# Designing a minibinder against TilS

The target was tRNA lysidine(34) synthetase TilS from a Nitrospinota bacterium, in a sequence that may represent one domain of the enzyme. The site lay on its loops and nearby helices, and the binder was a helical protein of 64 residues.

Target sequence: MKEPASGESAELNVPGCTEIASVALRFNARLMPKKDEEFRSAPASQAFLDFDKTGGGIVVRFARPGDRFVPLGMSGTKKLKSFFIDEKVPREERRSIPILTTREDDIIWVYGKRISQSYRVTPDTKNVLLIEGEPGERLEATRR

Starting binder: NEELRKFFASLSREQRKILSEILFDFLEFLDDEADKYGGERAEIYYYYFQNFEEIWEILLEVMQ

Every structure and outcome here came from computational prediction, not from experiment. Each design was made from the current lead, the best binder so far, and compared with it. Residues belong to the binder unless marked as the target's.

## Helix 2 and the loop around target P65

The first design combined E28W and M63G. E28 had rested against target P65 and K81, while M63 in helix 3 only grazed target R143. The design scored far below the starting binder and gave no reliable pose. A bulky indole may have been a poor replacement for an acid beside lysine, and glycine may have loosened helix 3.

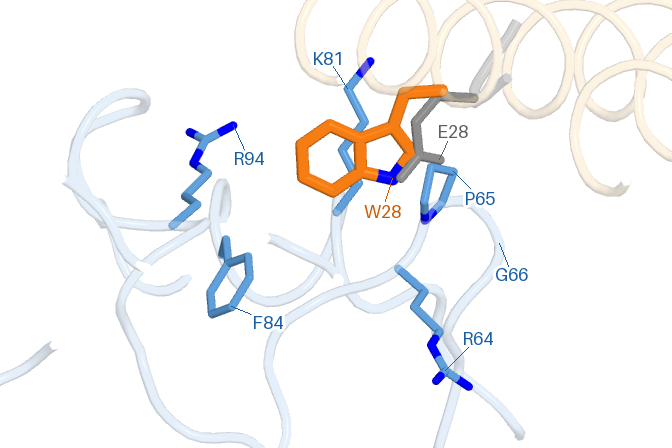
E28W, with the old side chain gray, the new one orange, and target residues including P65 and K81 blue. Throughout, dashed lines are the polar contacts of just the one model drawn; the text counts only contacts that most of the models share.

F24A came next, with E61L. F24 had lain against target A63, R64, P65 and R95, whereas E61 had no lasting partner. This pair also scored far below the current lead, with no dependable placement. Alanine would leave most of the ring's space empty, a plausible cause.

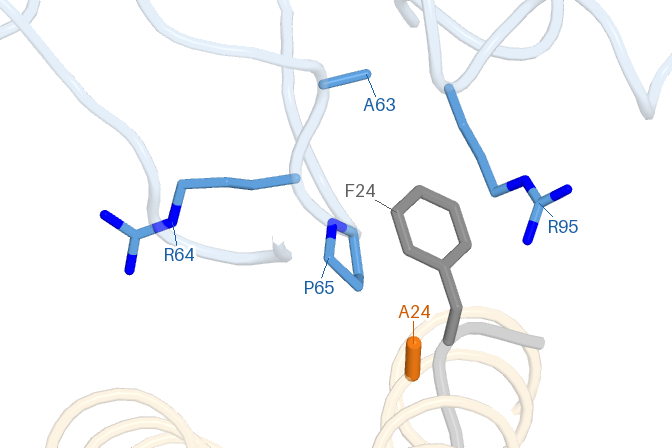
F24A beside target A63, R64, P65 and R95.

F24L put a larger aliphatic group at that same position, and E14D shortened an acid with no regular target contact. Again the result fell far below the current lead, and the pose was uncertain. Hydrophobicity alone may not have replaced a flat ring, although E14D could have contributed.

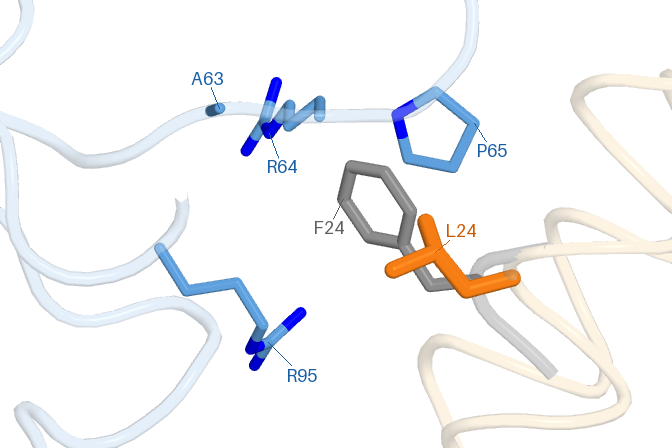
F24L among target A63, R64, P65 and R95.

K17Y replaced a lysine touching target P4, and E28K reversed the charge next to target P65 and K81. The design scored far below the current lead and could not be placed with confidence. Repulsion between K28 and target K81 was one possible reason.

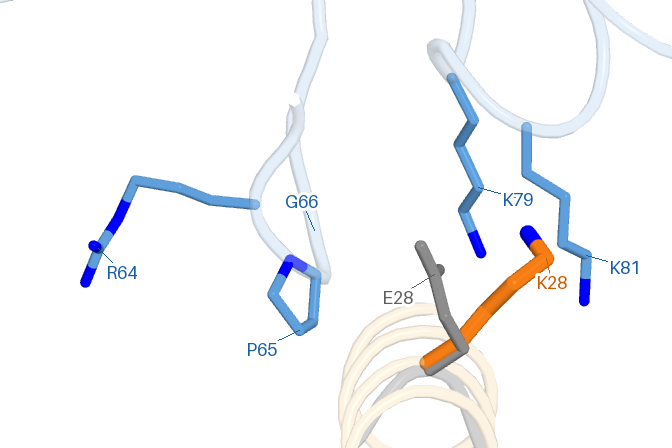
E28K overlaid on the earlier pose, near target P65, K79 and K81.

## Target R64, R95 and their surroundings

E53F removed a salt bridge from helix 3 to target R64, while E21T altered a residue that brushed target R91 and R95. This design scored about level with the current lead, which was retained. F53 settled against target R64 and P65, and T21 still grazed target R95. New packing may have offset the lost charge pair.

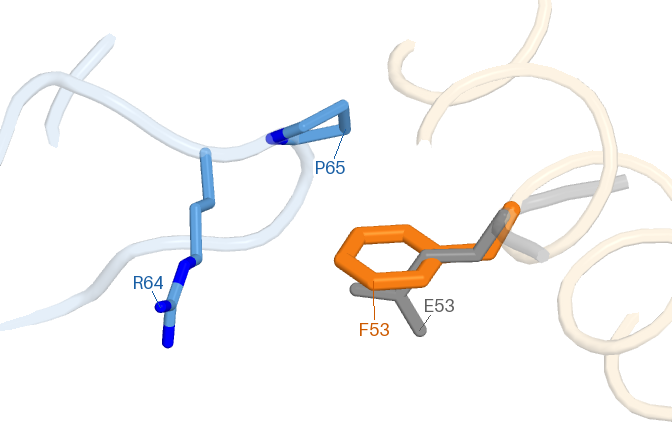
E53F next to target R64 and P65.

S20M was paired with Q64Y. S20 had hydrogen-bonded to target R95, and the terminal Q64 had made a backbone hydrogen bond to target R143. The pair scored below the current lead. M20 scarcely reached target R95 and Y64 held no steady contact, so lost hydrogen bonds were a likely cost.

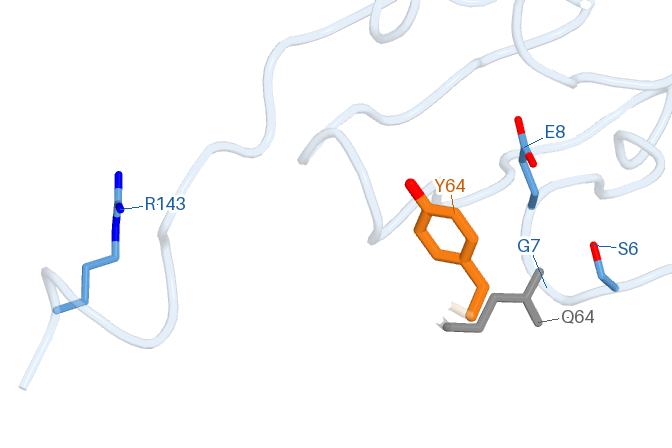
Q64Y with target S6, G7, E8 and R143.

S20Y and F24Q changed two neighbors of target R95, the hydrogen-bonding serine and the ring that also covered target A63 through P65. Together they scored below the current lead. Y20 hydrogen-bonded to target S6 and leaned on target R95, and E57 gained packing against target R64, but Q24 only skimmed target P65. The gains apparently did not make up for the ring.

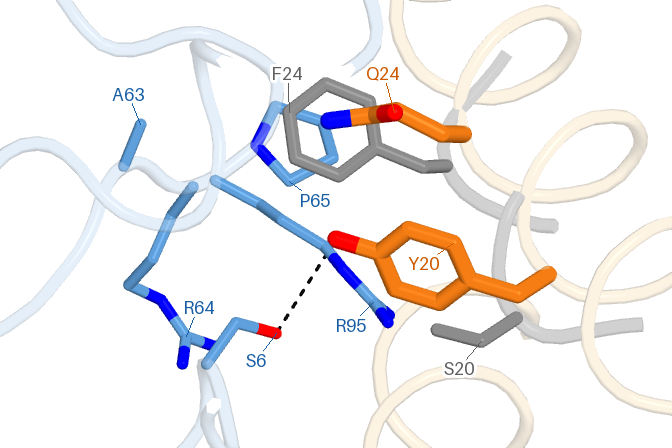
F24Q and S20Y near target S6, R64, P65 and R95.

F24L returned with L27R, so two hydrophobic contacts with target P65 changed at once. The design came in far below the current lead, without a trustworthy pose. Removing the ring while adding a positive charge near target arginines probably disrupted this patch.

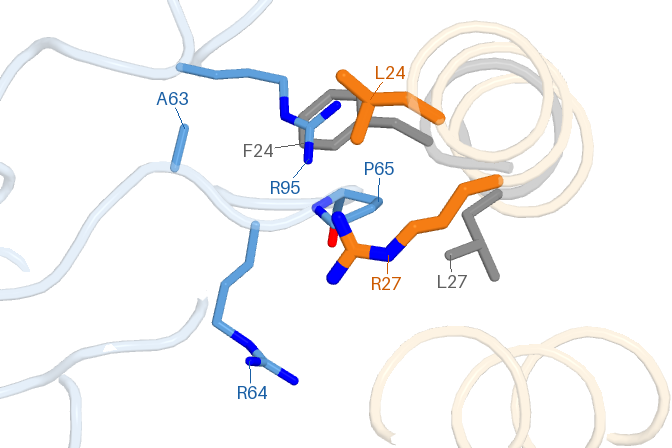
F24L and L27R overlaid on the earlier pose, with target A63, R64, P65 and R95.

In helix 3, F49Y added a hydroxyl to a ring touching target P65, and V62I changed a residue without a steady partner. The result scored far below the current lead. Y49 kept the packing and hydrogen-bonded to the backbone of target P65, while E53 lost its salt bridge to target R64. These contacts did not readily explain so large a drop.

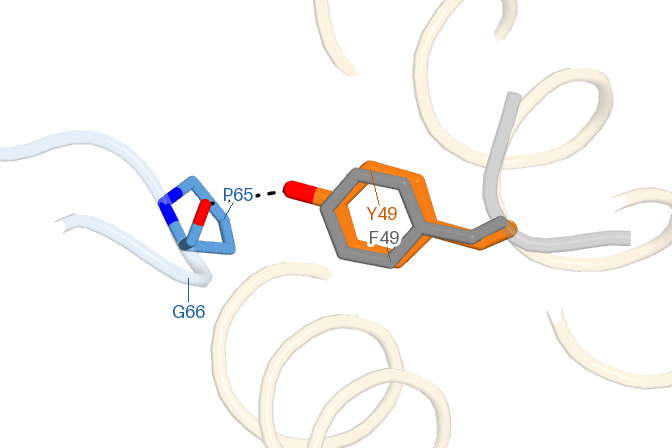
F49Y beside target P65 and G66.

S20D and E53F replaced the serine bonded to target R95 and the glutamate paired with target R64. This design scored above the current lead and took its place. D20 formed a salt bridge with target R95 and a hydrogen bond with target S6, while F53 only grazed target P65. L60 gained contact with target S6 and Q64 bonded to the backbone of target G7, although D31 left target G66 and E57 lost its bridge to target R64. Since the earlier design containing E53F had scored level, pairing aspartate with arginine seemed the likelier benefit, but neither substitution was tested alone.

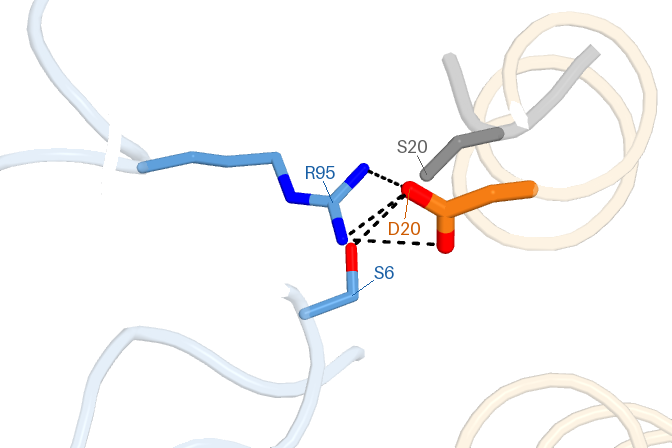
S20D with target S6 and R95.

## The basic patch and the target's N-terminal segment

With S20D and E53F carried forward, D25S removed a salt bridge to target R91, and M63L changed a residue now brushing target S6. The design scored about the same as the current lead and was not kept. S25 hydrogen-bonded to target R91, perhaps an adequate replacement. L63 still brushed target S6, and Q64 lost its bond to target G7.

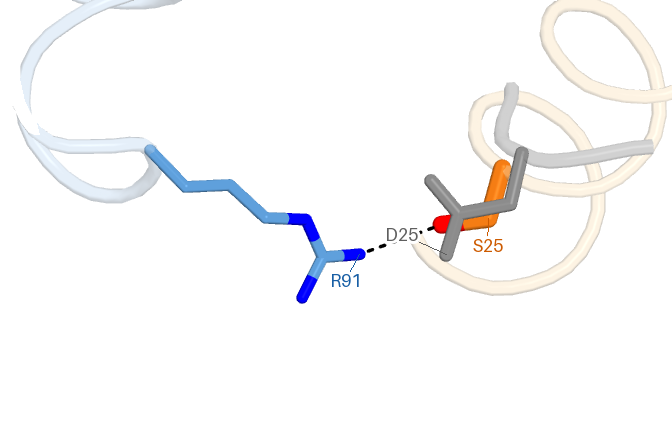
D25S beside target R91.

K17N and D31E altered two sets of salt bridges: K17 now paired with target E3, and D31 with target R68 and K79. The combination scored below the current lead. N17 had no stable partner, E31 bridged to target R68 but merely rested against target K79, and Q64 released target G7. Reduced charge pairing probably contributed.

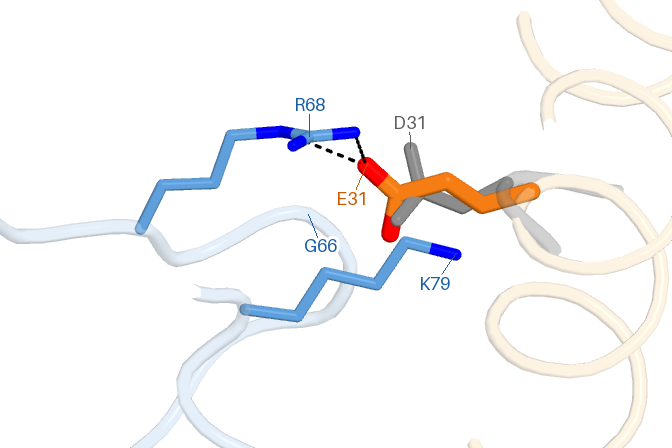
D31E near target G66, R68 and K79.

L27F enlarged a side chain on target P65, and M63R placed a charge where methionine had skimmed target S6. This design fell far below the current lead. Both positions kept their contacts, and only the bond from Q64 to target G7 disappeared, leaving the size of the drop unexplained.

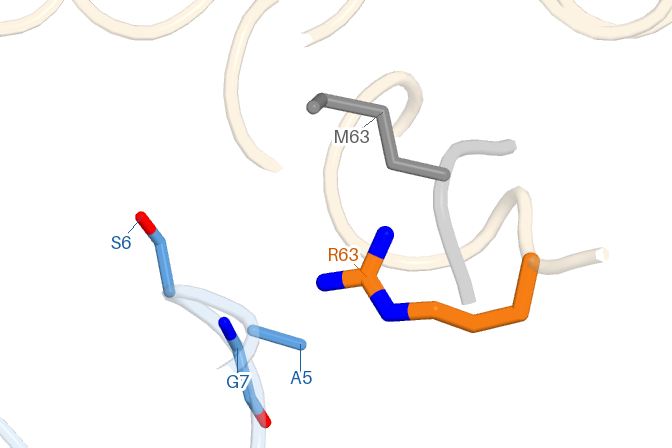
M63R alongside target A5, S6 and G7.

K17R and D31G again changed the partner of target E3 and that of target R68 and K79. They scored below the current lead. R17 hardly met target E3, G31 hardly met target K79, and Q64 lost target G7. The missing salt bridges were a likely cause, and glycine may also have destabilized helix 2.

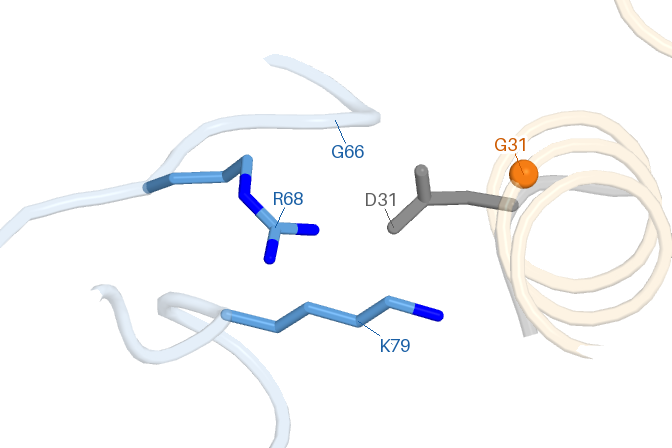
D31G with target G66, R68 and K79.

F24I and F53L exchanged two rings for branched side chains, one lying on target A63, R64, P65 and R95, the other just reaching target P65. The design scored far below the current lead. I24 retained only target R95, and L53 lightly touched target R64 and P65. E57 regained its bridge to target R64, but D20 lost target S6, and L60 and Q64 lost target G7. Isoleucine seemed unable to span the surface that F24 had covered.

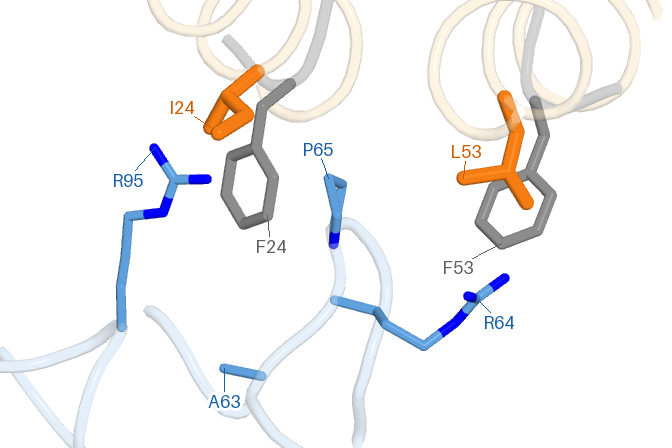
F24I and F53L around target A63, R64, P65 and R95.

D25N and D31G removed the acids paired with target R91 and with target R68 and K79, respectively. The outcome was far below the current lead. Only glancing contacts with target R91 and K79 remained at these positions, and L60 left target G7. E21 gained a salt bridge to target R95, apparently too little compensation.

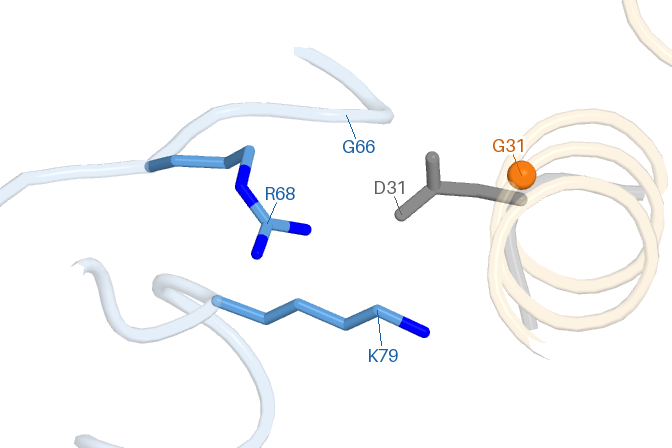
D31G facing target G66, R68 and K79.

## Helix 3 and the middle of helix 2

R41I and Y46R changed two helix 3 residues with no consistent target contact. The design scored above the current lead and replaced it, so both substitutions were carried forward. Neither new residue engaged the target steadily, and L60 lost its packing on target G7. The contacts did not explain the gain, though an effect on the binder's own fold was possible.

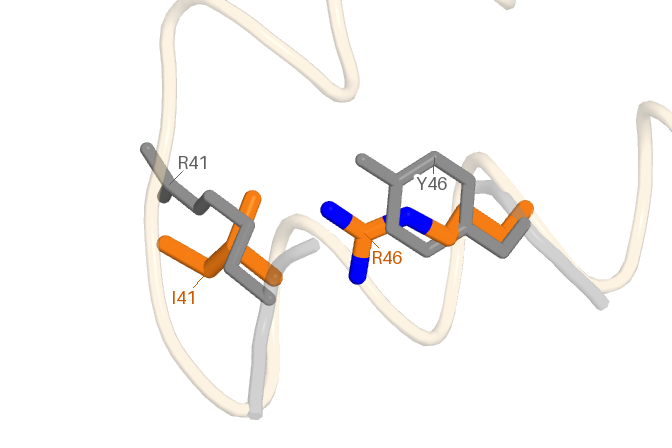
R41I and Y46R, with no target residue close enough to draw.

F26Y changed a residue with no regular partner, and L27T put a smaller, polar group where leucine had met target P65. This pair scored below the current lead. T27 still touched target P65, F49 gained target G66, and F53 settled on target R64 and P65, but K17 lost its bridge to target E3. That loss, or threonine's lower helix propensity, may have outweighed the extra packing.

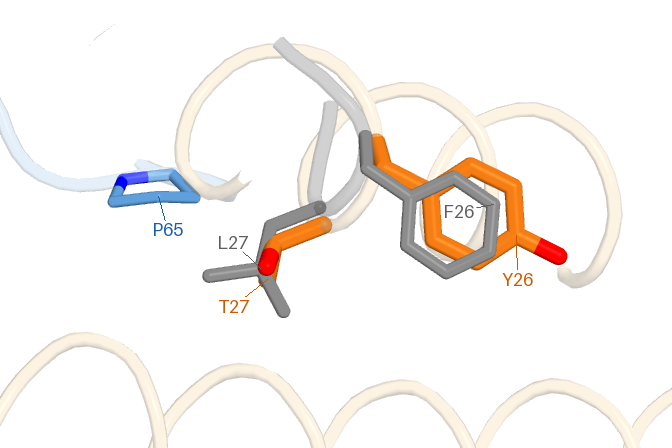
L27T and F26Y with target P65.

F24E introduced an acid where the ring had covered target A63, R64, P65 and R95, while E28Q neutralized the residue on target P65 and K81. The design scored far below the current lead. E24 formed a salt bridge with target R95, and Q28 kept only target K81. K17 lost target E3, D20 lost target S6, and W56 traded target R64 for target S6, while D31 and F53 gained packing on target G66 and R64, respectively. A charge pair seemed a poor substitute for broad contact with the loop.

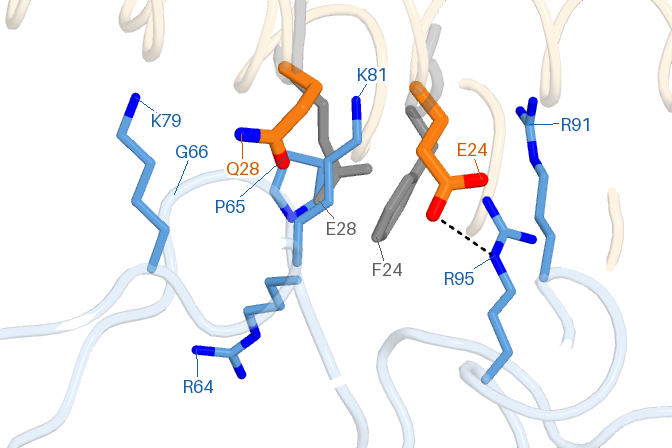
F24E and E28Q among target residues including R64, P65, K81 and R95.

## The whole interface

The best design carried S20D, R41I, Y46R and E53F. It scored far above the starting binder, and its interface was predicted with confidence.

Final binder: NEELRKFFASLSREQRKILDEILFDFLEFLDDEADKYGGEIAEIYRYYFQNFFEIWEILLEVMQ

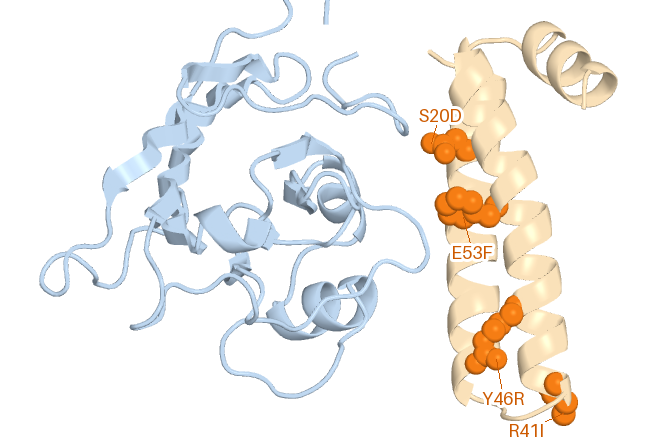
The final complex, with the target pale blue, the binder pale orange, and side chains that differ from the start as orange spheres.

The predictions favored a hydrophobic cluster of F24, L27, F49 and W56 around target P65. Phenylalanine at position 24 appeared central, reaching from that loop to target R95. Every design that replaced F24, L27 or F49 scored lower, although each carried a second substitution.

Around this cluster, the predictions favored acids facing the target's basic residues: D20 at target R95 and also S6, D25 at target R91, E28 and D32 at target K81, and D31 and D35 at target R68 and K79. K17 supplied the opposite charge for target E3. Serine appeared tolerable at position 25, and position 53 did not need an acid. I41 and R46 were favored as a pair without steady target contact.

The changes to avoid, by these predictions, were removing the ring at position 24, reshaping the side chains around target P65, and replacing E28 or D31. An added hydrogen bond or salt bridge did not by itself ensure better predicted binding.